Biochemist: The target is a YdhG-like domain-containing protein from Eubacteriales: MKSKYTLKTQPTDKDPMQVIDSIPDEKKQADAKTLLDIFEKTVGKPPVVWGEKFIGYGTCKYRCASGYSGEIYATGFSVTKRKITLHLYLDEPELQSYLKRLGKTTSGKSCVYINKLADIDTSVLAEMLGKAMSYASKLSDKDA

The starting nanobody, numbered sequentially, is: EVQLVESGGGLVQAGGSLRLSCVASGIISSFKWSAWYRQPPGNERDWVATISRSYIRYADSVKGRFTVSRDNAKNTLYLQMNSLEPEDTATYYCWDNKHRIWGQGTLVTVSS

Structure prediction before any mutation:
């Protein structure tokens, strides 16, 4: 390859269902299966496992002036024994505005963290996913 | 390099059946999972069905009418579509996760 810069987390050929089936907590595993279904219905793109356990959807292309370039997922989720992480672009104000309607969450810069899916309104999550995909598409177009 | 070619699309009356094929060519390693998606005219691409070595899933809208299968010896993914409805009109695409590629699509038109 002409460029060897590799993202810390890379896409893999792992089966997302095998990743989900490996989750030891039964309640978290059931939540992960439900999330896969919600993302499938909303995003219209296939899931790809990034790194060990992050299930990503779509791609964003980027190129830095420093010479770094690559692809990363547009949105996605991961489920561990401790928490569920949703990549939803919370640094975007329109997406931030959904948090009160979404439910019992904590958040970081771009991610929403929840303990269980029952703590949130999944119809609000589907709305957020639609907006997140639209925002990611705008970023990819500008980076071209 | 790996390429996917869908075939079997066409015009069919409501209530009819079609079988779509997706043939993988090039260097094929082990099968992991594949899927069918469809894009109705003027709409976004929708998930239809997924098949892996141990798991098959269907979208609610096609359960009981569509069957996904795979012939590993022929490197071919199939979608049997029965009891077709006008709402099934779309371009159908196959997806291969191993190589993260789409086929070019095959058009299915279901007339009322």
């Amino acid at each position: 390859m002409k460029s060897k810069y590799t993202l810390k987390t890379q896409p893999t050929d792992k089966d997302p269902m095998q990743v989900i089936d490996s989750i030891p907590d039964e309640k978290k595993q059931a939540d992960a299966k439900t999330l896969l279904d919600i993302f499938e219905k909303t995003v219209g793109k296939p899931p790809v496992v990034w790194g060990e356990k992050f299930i990503g959807y779509g791609t964003c292309k980027y190129r830095c002036a420093s010479g770094y370039s690559g692809e990363i997922y547009a949105t996605g989720f991961s489920v561990t024994k401790r928490k569920i992480t949703l990549h939803l672009y919370l640094d975007e104000p329109e997406l931030q505005s959904y948090l009160k309607r979404l439910g019992k969450t904590t958040s970081g810069k771009s991610c929403v963290y929840i303990n269980k899916l029952a703590d949130i309104d999944t119809s609000v999550l589907a709305e957020m996913l639609g907006k997140a995909m639209s925002y990611a598409s705008k970023l990819s177009d500008k980076d071209a | 390099e790996v390429q996917l070619v869908e075939s079997g699309g066409g015009l069919v009356q409501a209530g009819g059946s079609l079988r779509l094929s997706c043939v993988a060519s090039g260097i094929i390693s082990s099968f992991k999972w594949s899927a069918w998606y469809r894009q109705p005219p003027g709409n976004e691409r929708d998930w239809v069905a997924t098949i892996s070595r141990s798991y098959i899933r269907y979208a609610d809208s096609v359960k009981g009418r569509f069957t996904v299968s795979r012939d590993n010896a022929k490197n071919t993914l199939y979608l049997q579509m029965n009891s077709l409805e006008p709402e099934d009109t779309a371009t159908y695409y196959c997806w291969d996760n191993k190589h993260r590629i789409w086929g070019q699509g095959t058009l299915v038109t279901v007339s009322s």

Structural biologist: All structures and binding effects here are computed estimates, untested by experiment.

Biochemist: What do W33->F in CDR1 and R100->K in CDR3 do? The binder's W33 rests on target D15, P16 and P47, and its R100 on target P11 and V48.

Structural biologist: Predicted binding is essentially unchanged, so the baseline stays. F33 keeps those contacts and adds target M17, while K100 retains V48 and hydrogen-bonds to the target's T12 backbone. Both substitutions preserve the side chain's character, which may explain the tolerance.

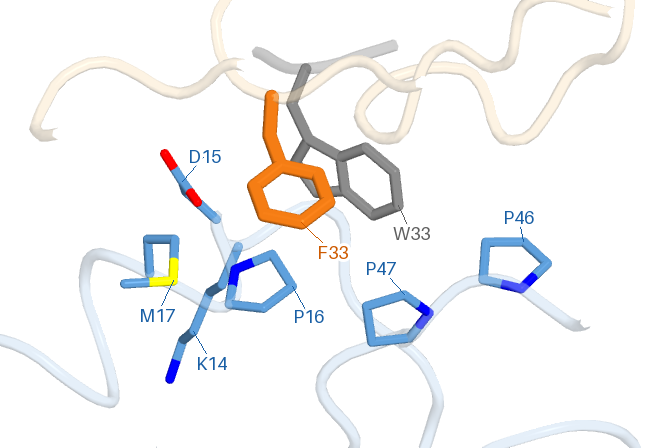
W33->F near target D15, P16, M17 and P47, with the old side chain gray, the new orange and target residues blue. Here and below, any dashes link polar atoms that lie close in one sampled model; the discussion ignores those that don't recur across predictions.

Biochemist: How about K32->R with Y55->F? K32 forms a salt bridge with target D13, and Y55, in CDR2, lies against target M17.

Structural biologist: The pair is predicted to diminish binding. No reliable pose emerges, so I cannot tell whether the bulkier cation or the missing hydroxyl matters.

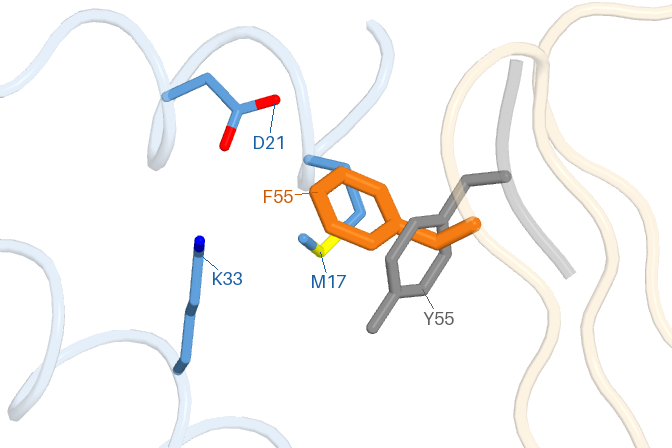
Y55->F beside target M17, D21 and K33.

Biochemist: And K32->Y with K98->R? Besides K32's salt bridge, CDR3's K98 grazes the same target D13.

Structural biologist: That mutant is inferior by the score. Its placement is uncertain, but tyrosine cannot supply the charge that paired with D13, a plausible cost.

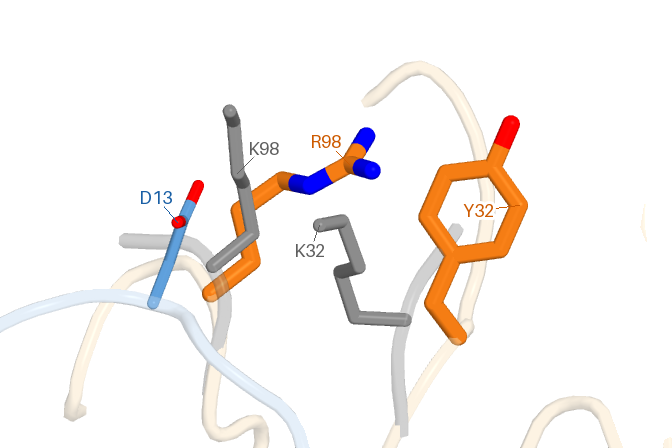
K32->Y and K98->R near target D13.

Biochemist: Suppose Y55->F comes with K98->H, changing the residues at target M17 and D13?

Structural biologist: A predicted loss, without a dependable pose. Both mutants containing F55 fall short, hinting that the hydroxyl is useful, though neither isolates it.

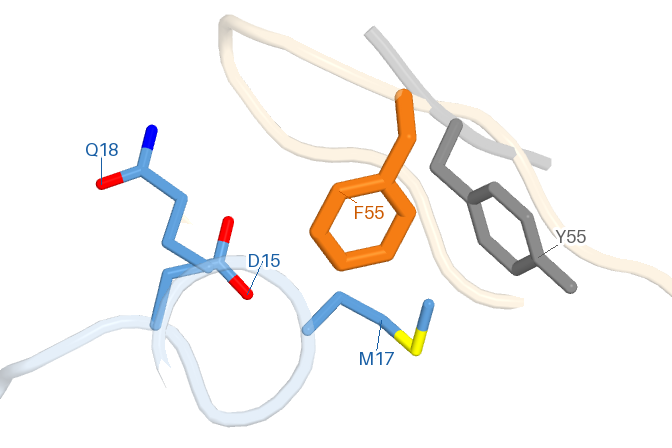
Y55->F with target D15, M17 and Q18.

Biochemist: What about N97->M and R100->W in CDR3? N97 lightly brushes target D13, K14, P47 and V48, while R100 lies on P11 and V48.

Structural biologist: The predicted effect is strongly negative. The binding geometry is unresolved; two bulky hydrophobic groups may fit poorly along this partly polar target loop.

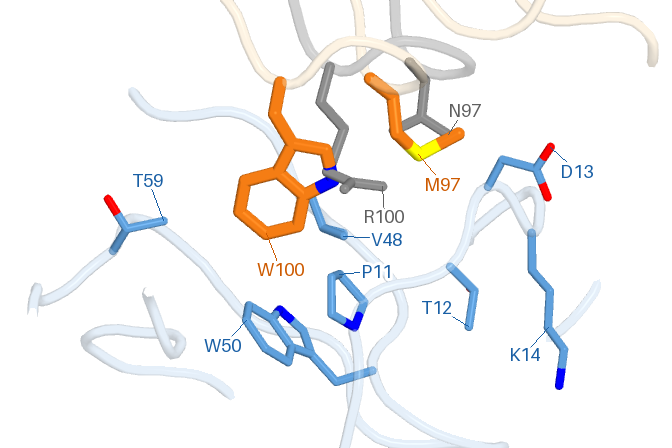
N97->M and R100->W near target P11, D13, K14 and V48.

Biochemist: Take K32->M with R100->E, replacing the partners of target D13 and of P11 and V48.

Structural biologist: Predicted binding is sharply reduced, with no trustworthy pose. Removing two positive charges and adding a negative one probably suits the acidic D13 region badly.

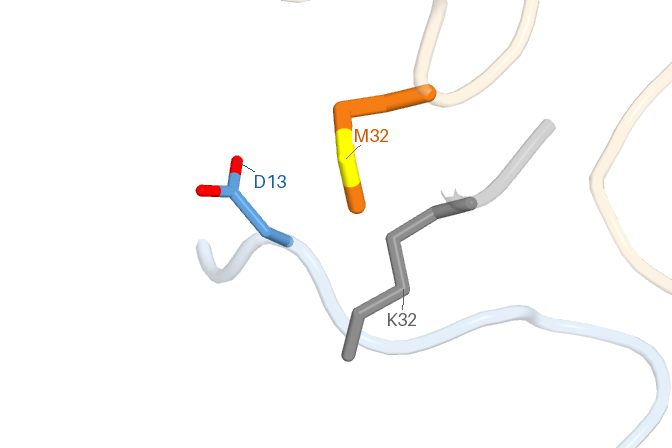
K32->M beside target D13.

Biochemist: What if Y55->D, at target M17, accompanies R100->K, at P11 and V48?

Structural biologist: This is predicted to diminish binding, so the starting design remains the baseline. The pose is uncertain. Since K100 was tolerated earlier, I suspect D55, which replaces a ring against methionine with a short, charged group.

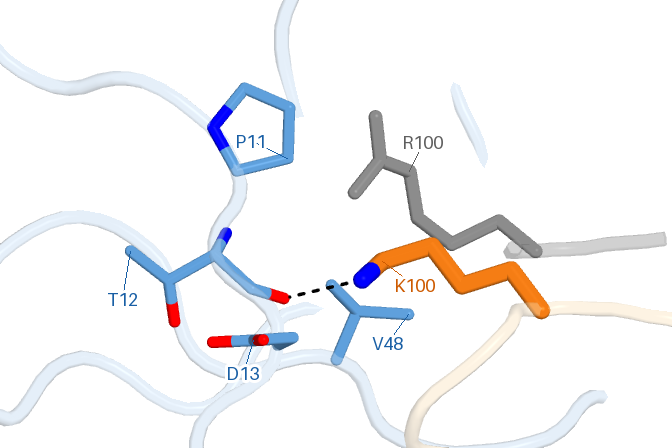
R100->K near target P11, T12, D13 and V48.

Biochemist: Consider S52->D in CDR2 with R100->I. S52 only skims target D15, and R100 sits on P11 and V48.

Structural biologist: A predicted gain, and this becomes the baseline. D52 lies against target M17, though close to the like-charged D15, while I100 only grazes target T12 and V48. The binder's W33 trades D15 for M17 and L36, and its K32 now contacts D15. Better hydrophobic packing may outweigh the repulsion, but neither substitution can be credited alone.

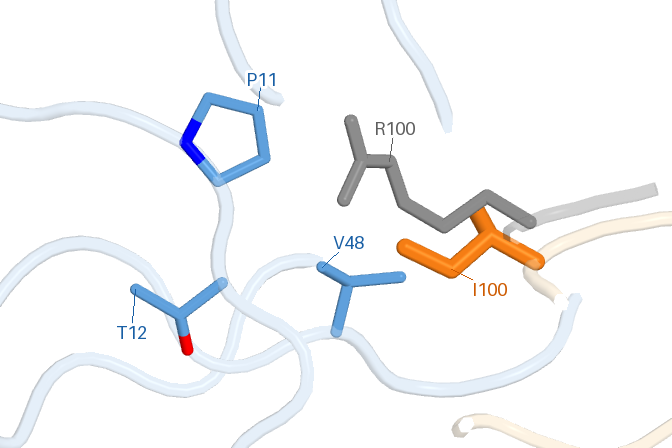
R100->I near target P11, T12 and V48.

Biochemist: From there, what of D52->Y and N97->E? D52 touches target M17 near D15, and N97 now hydrogen-bonds to the backbone of target D13 and K14.

Structural biologist: The mutant is far inferior by the score and has no convincing pose. Glutamate cannot donate hydrogen bonds as asparagine does and brings negative charge toward D13; tyrosine might also crowd position 52.

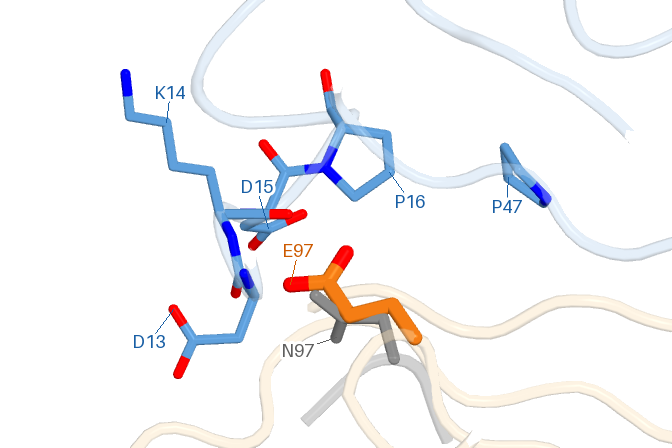
N97->E overlaid on the baseline pose, near target D13, K14 and D15.

Biochemist: And Y58->R with N97->R? CDR2's Y58 scarcely reaches target K41, while N97 makes those backbone bonds.

Structural biologist: A large predicted loss, again with uncertain placement. Hydrophobic, acidic and basic replacements for N97 have all accompanied steep drops, suggesting that its compact amide matters, although each had a partner substitution.

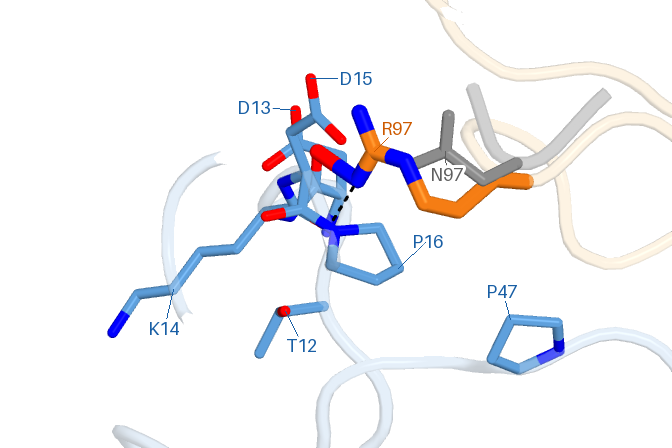
N97->R near target D13, K14, P16 and P47.

Biochemist: What happens with D52->S and Y55->H? Both current residues contact target M17.

Structural biologist: Predicted binding is reduced. S52 hydrogen-bonds to target D15, H55 keeps M17 and bonds to target D21, and the binder's R57 gains a salt bridge with target E40. However, the binder's W33 loses M17 and L36. The new polar contacts apparently do not repay that lost packing.

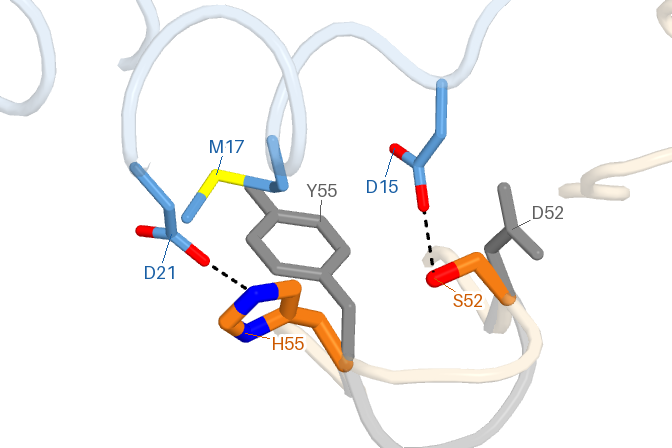
Y55->H and D52->S near target D15, M17 and D21, with the old binder overlaid on the new pose.

Biochemist: How do W33->F and K98->A fare? W33 covers target P16, M17, L36, E40 and P47, and K98 now forms a salt bridge with target D13.

Structural biologist: They are predicted to boost binding, and both carry into the baseline. F33 keeps all five contacts, while A98 hardly touches D13. The binder's K32 takes over that salt bridge and bonds to D13's backbone, and its N97 switches to the backbone of target P47. Perhaps one well-placed lysine suffices for D13, though the smaller ring may also contribute.

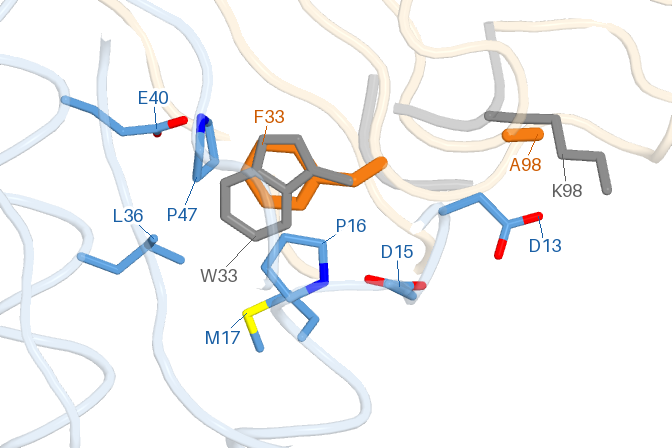
W33->F and K98->A near target D13, P16, M17, L36 and P47.

Biochemist: What about K32->R with Y55->K? K32 holds target D13 and touches D15; Y55 now lies on target M17 and L36 and hydrogen-bonds to D37.

Structural biologist: The predicted effect is strongly negative, and no pose is reliable. Both charges could complement nearby acids, but lysine probably cannot reproduce tyrosine's combination of flat packing surface and hydroxyl.

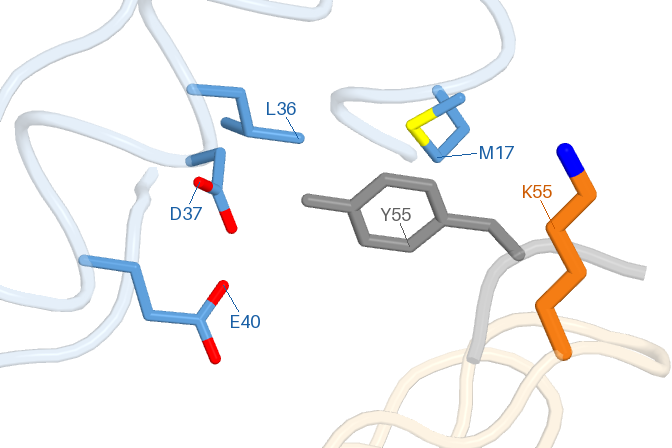
Y55->K near target M17, L36, D37 and E40.

Biochemist: Suppose we revert with F33->W and D52->S? F33 spans target P16, M17, L36, E40 and P47, and D52 touches M17.

Structural biologist: Predicted binding is greatly reduced. W33 contacts only target D15, P16 and P47, and S52 just grazes D15. The binder's R53 loses its salt bridge with target D21, and its Y55 loses L36 and D37. The original pair seems to seat CDR1 and CDR2 less well against the target's helices.

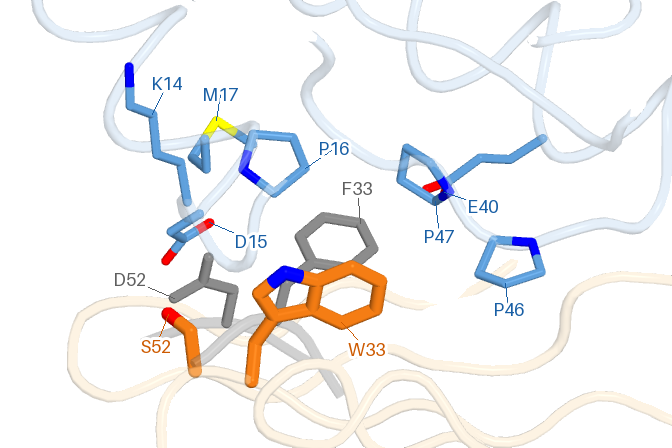
F33->W and D52->S near target D15, P16, M17 and P47.

Biochemist: And D52->S with R53->E? D52 sits on target M17, and neighboring R53 forms salt bridges with target D15 and D21.

Structural biologist: A large predicted loss, leaving the baseline in place. S52 still touches M17, but E53 has only a hydrogen bond to target Q18, and the binder's F33 loses M17. Reversing a charge between two aspartates is the likeliest cause, although every return to S52 has accompanied a loss.

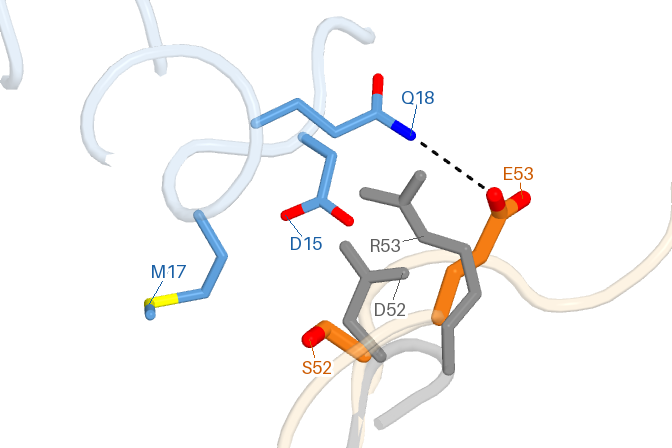
R53->E and D52->S near target D15, M17 and Q18, with the old binder overlaid on the new pose.

Biochemist: Which design is best overall?

Structural biologist: The one carrying W33->F, S52->D, K98->A and R100->I. It is far superior to the start by the score, and its interface is modeled confidently: EVQLVESGGGLVQAGGSLRLSCVASGIISSFKFSAWYRQPPGNERDWVATIDRSYIRYADSVKGRFTVSRDNAKNTLYLQMNSLEPEDTATYYCWDNAHIIWGQGTLVTVSS

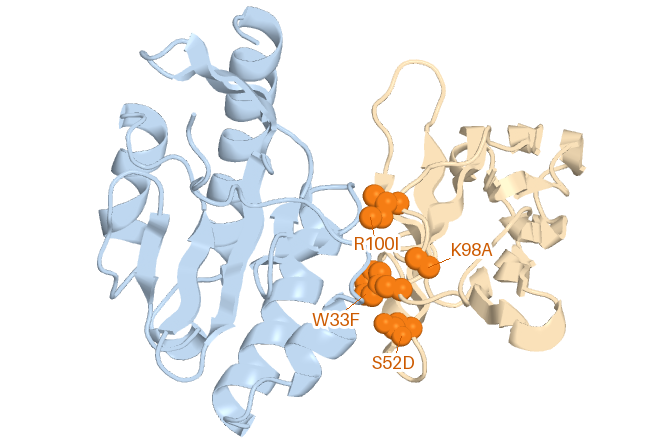
The final complex, target pale blue and binder pale orange, with side chains changed from the start as orange spheres.

Biochemist: So what does this target want from a binder?

Structural biologist: The predictions favor aromatic packing bordered by positive charges. The binder's F33 covers target P16, M17, L36 and P47, and its Y55 combines packing on M17 and L36 with a hydrogen bond to D37. Binder Y37, W95 and W102 gather around target P46, and binder W47 lies on E40 and K41, though these were never varied.

The target's acids pair with basic binder residues: D13 with K32, D15 and D21 with R53, and D37 with R57. In the binder, the predictions also favor a compact amide at 97 for backbone bonding and aspartate at 52, despite its nearby like charge. Alanine at 98 and isoleucine at 100 are accommodated, so neither position needs a cation.

They disfavor replacing the binder's K32 or Y55, enlarging N97, making 53 acidic, and trading packing around target M17 and L36 for extra polar contacts. Since substitutions always came in pairs, each single-position preference remains an inference.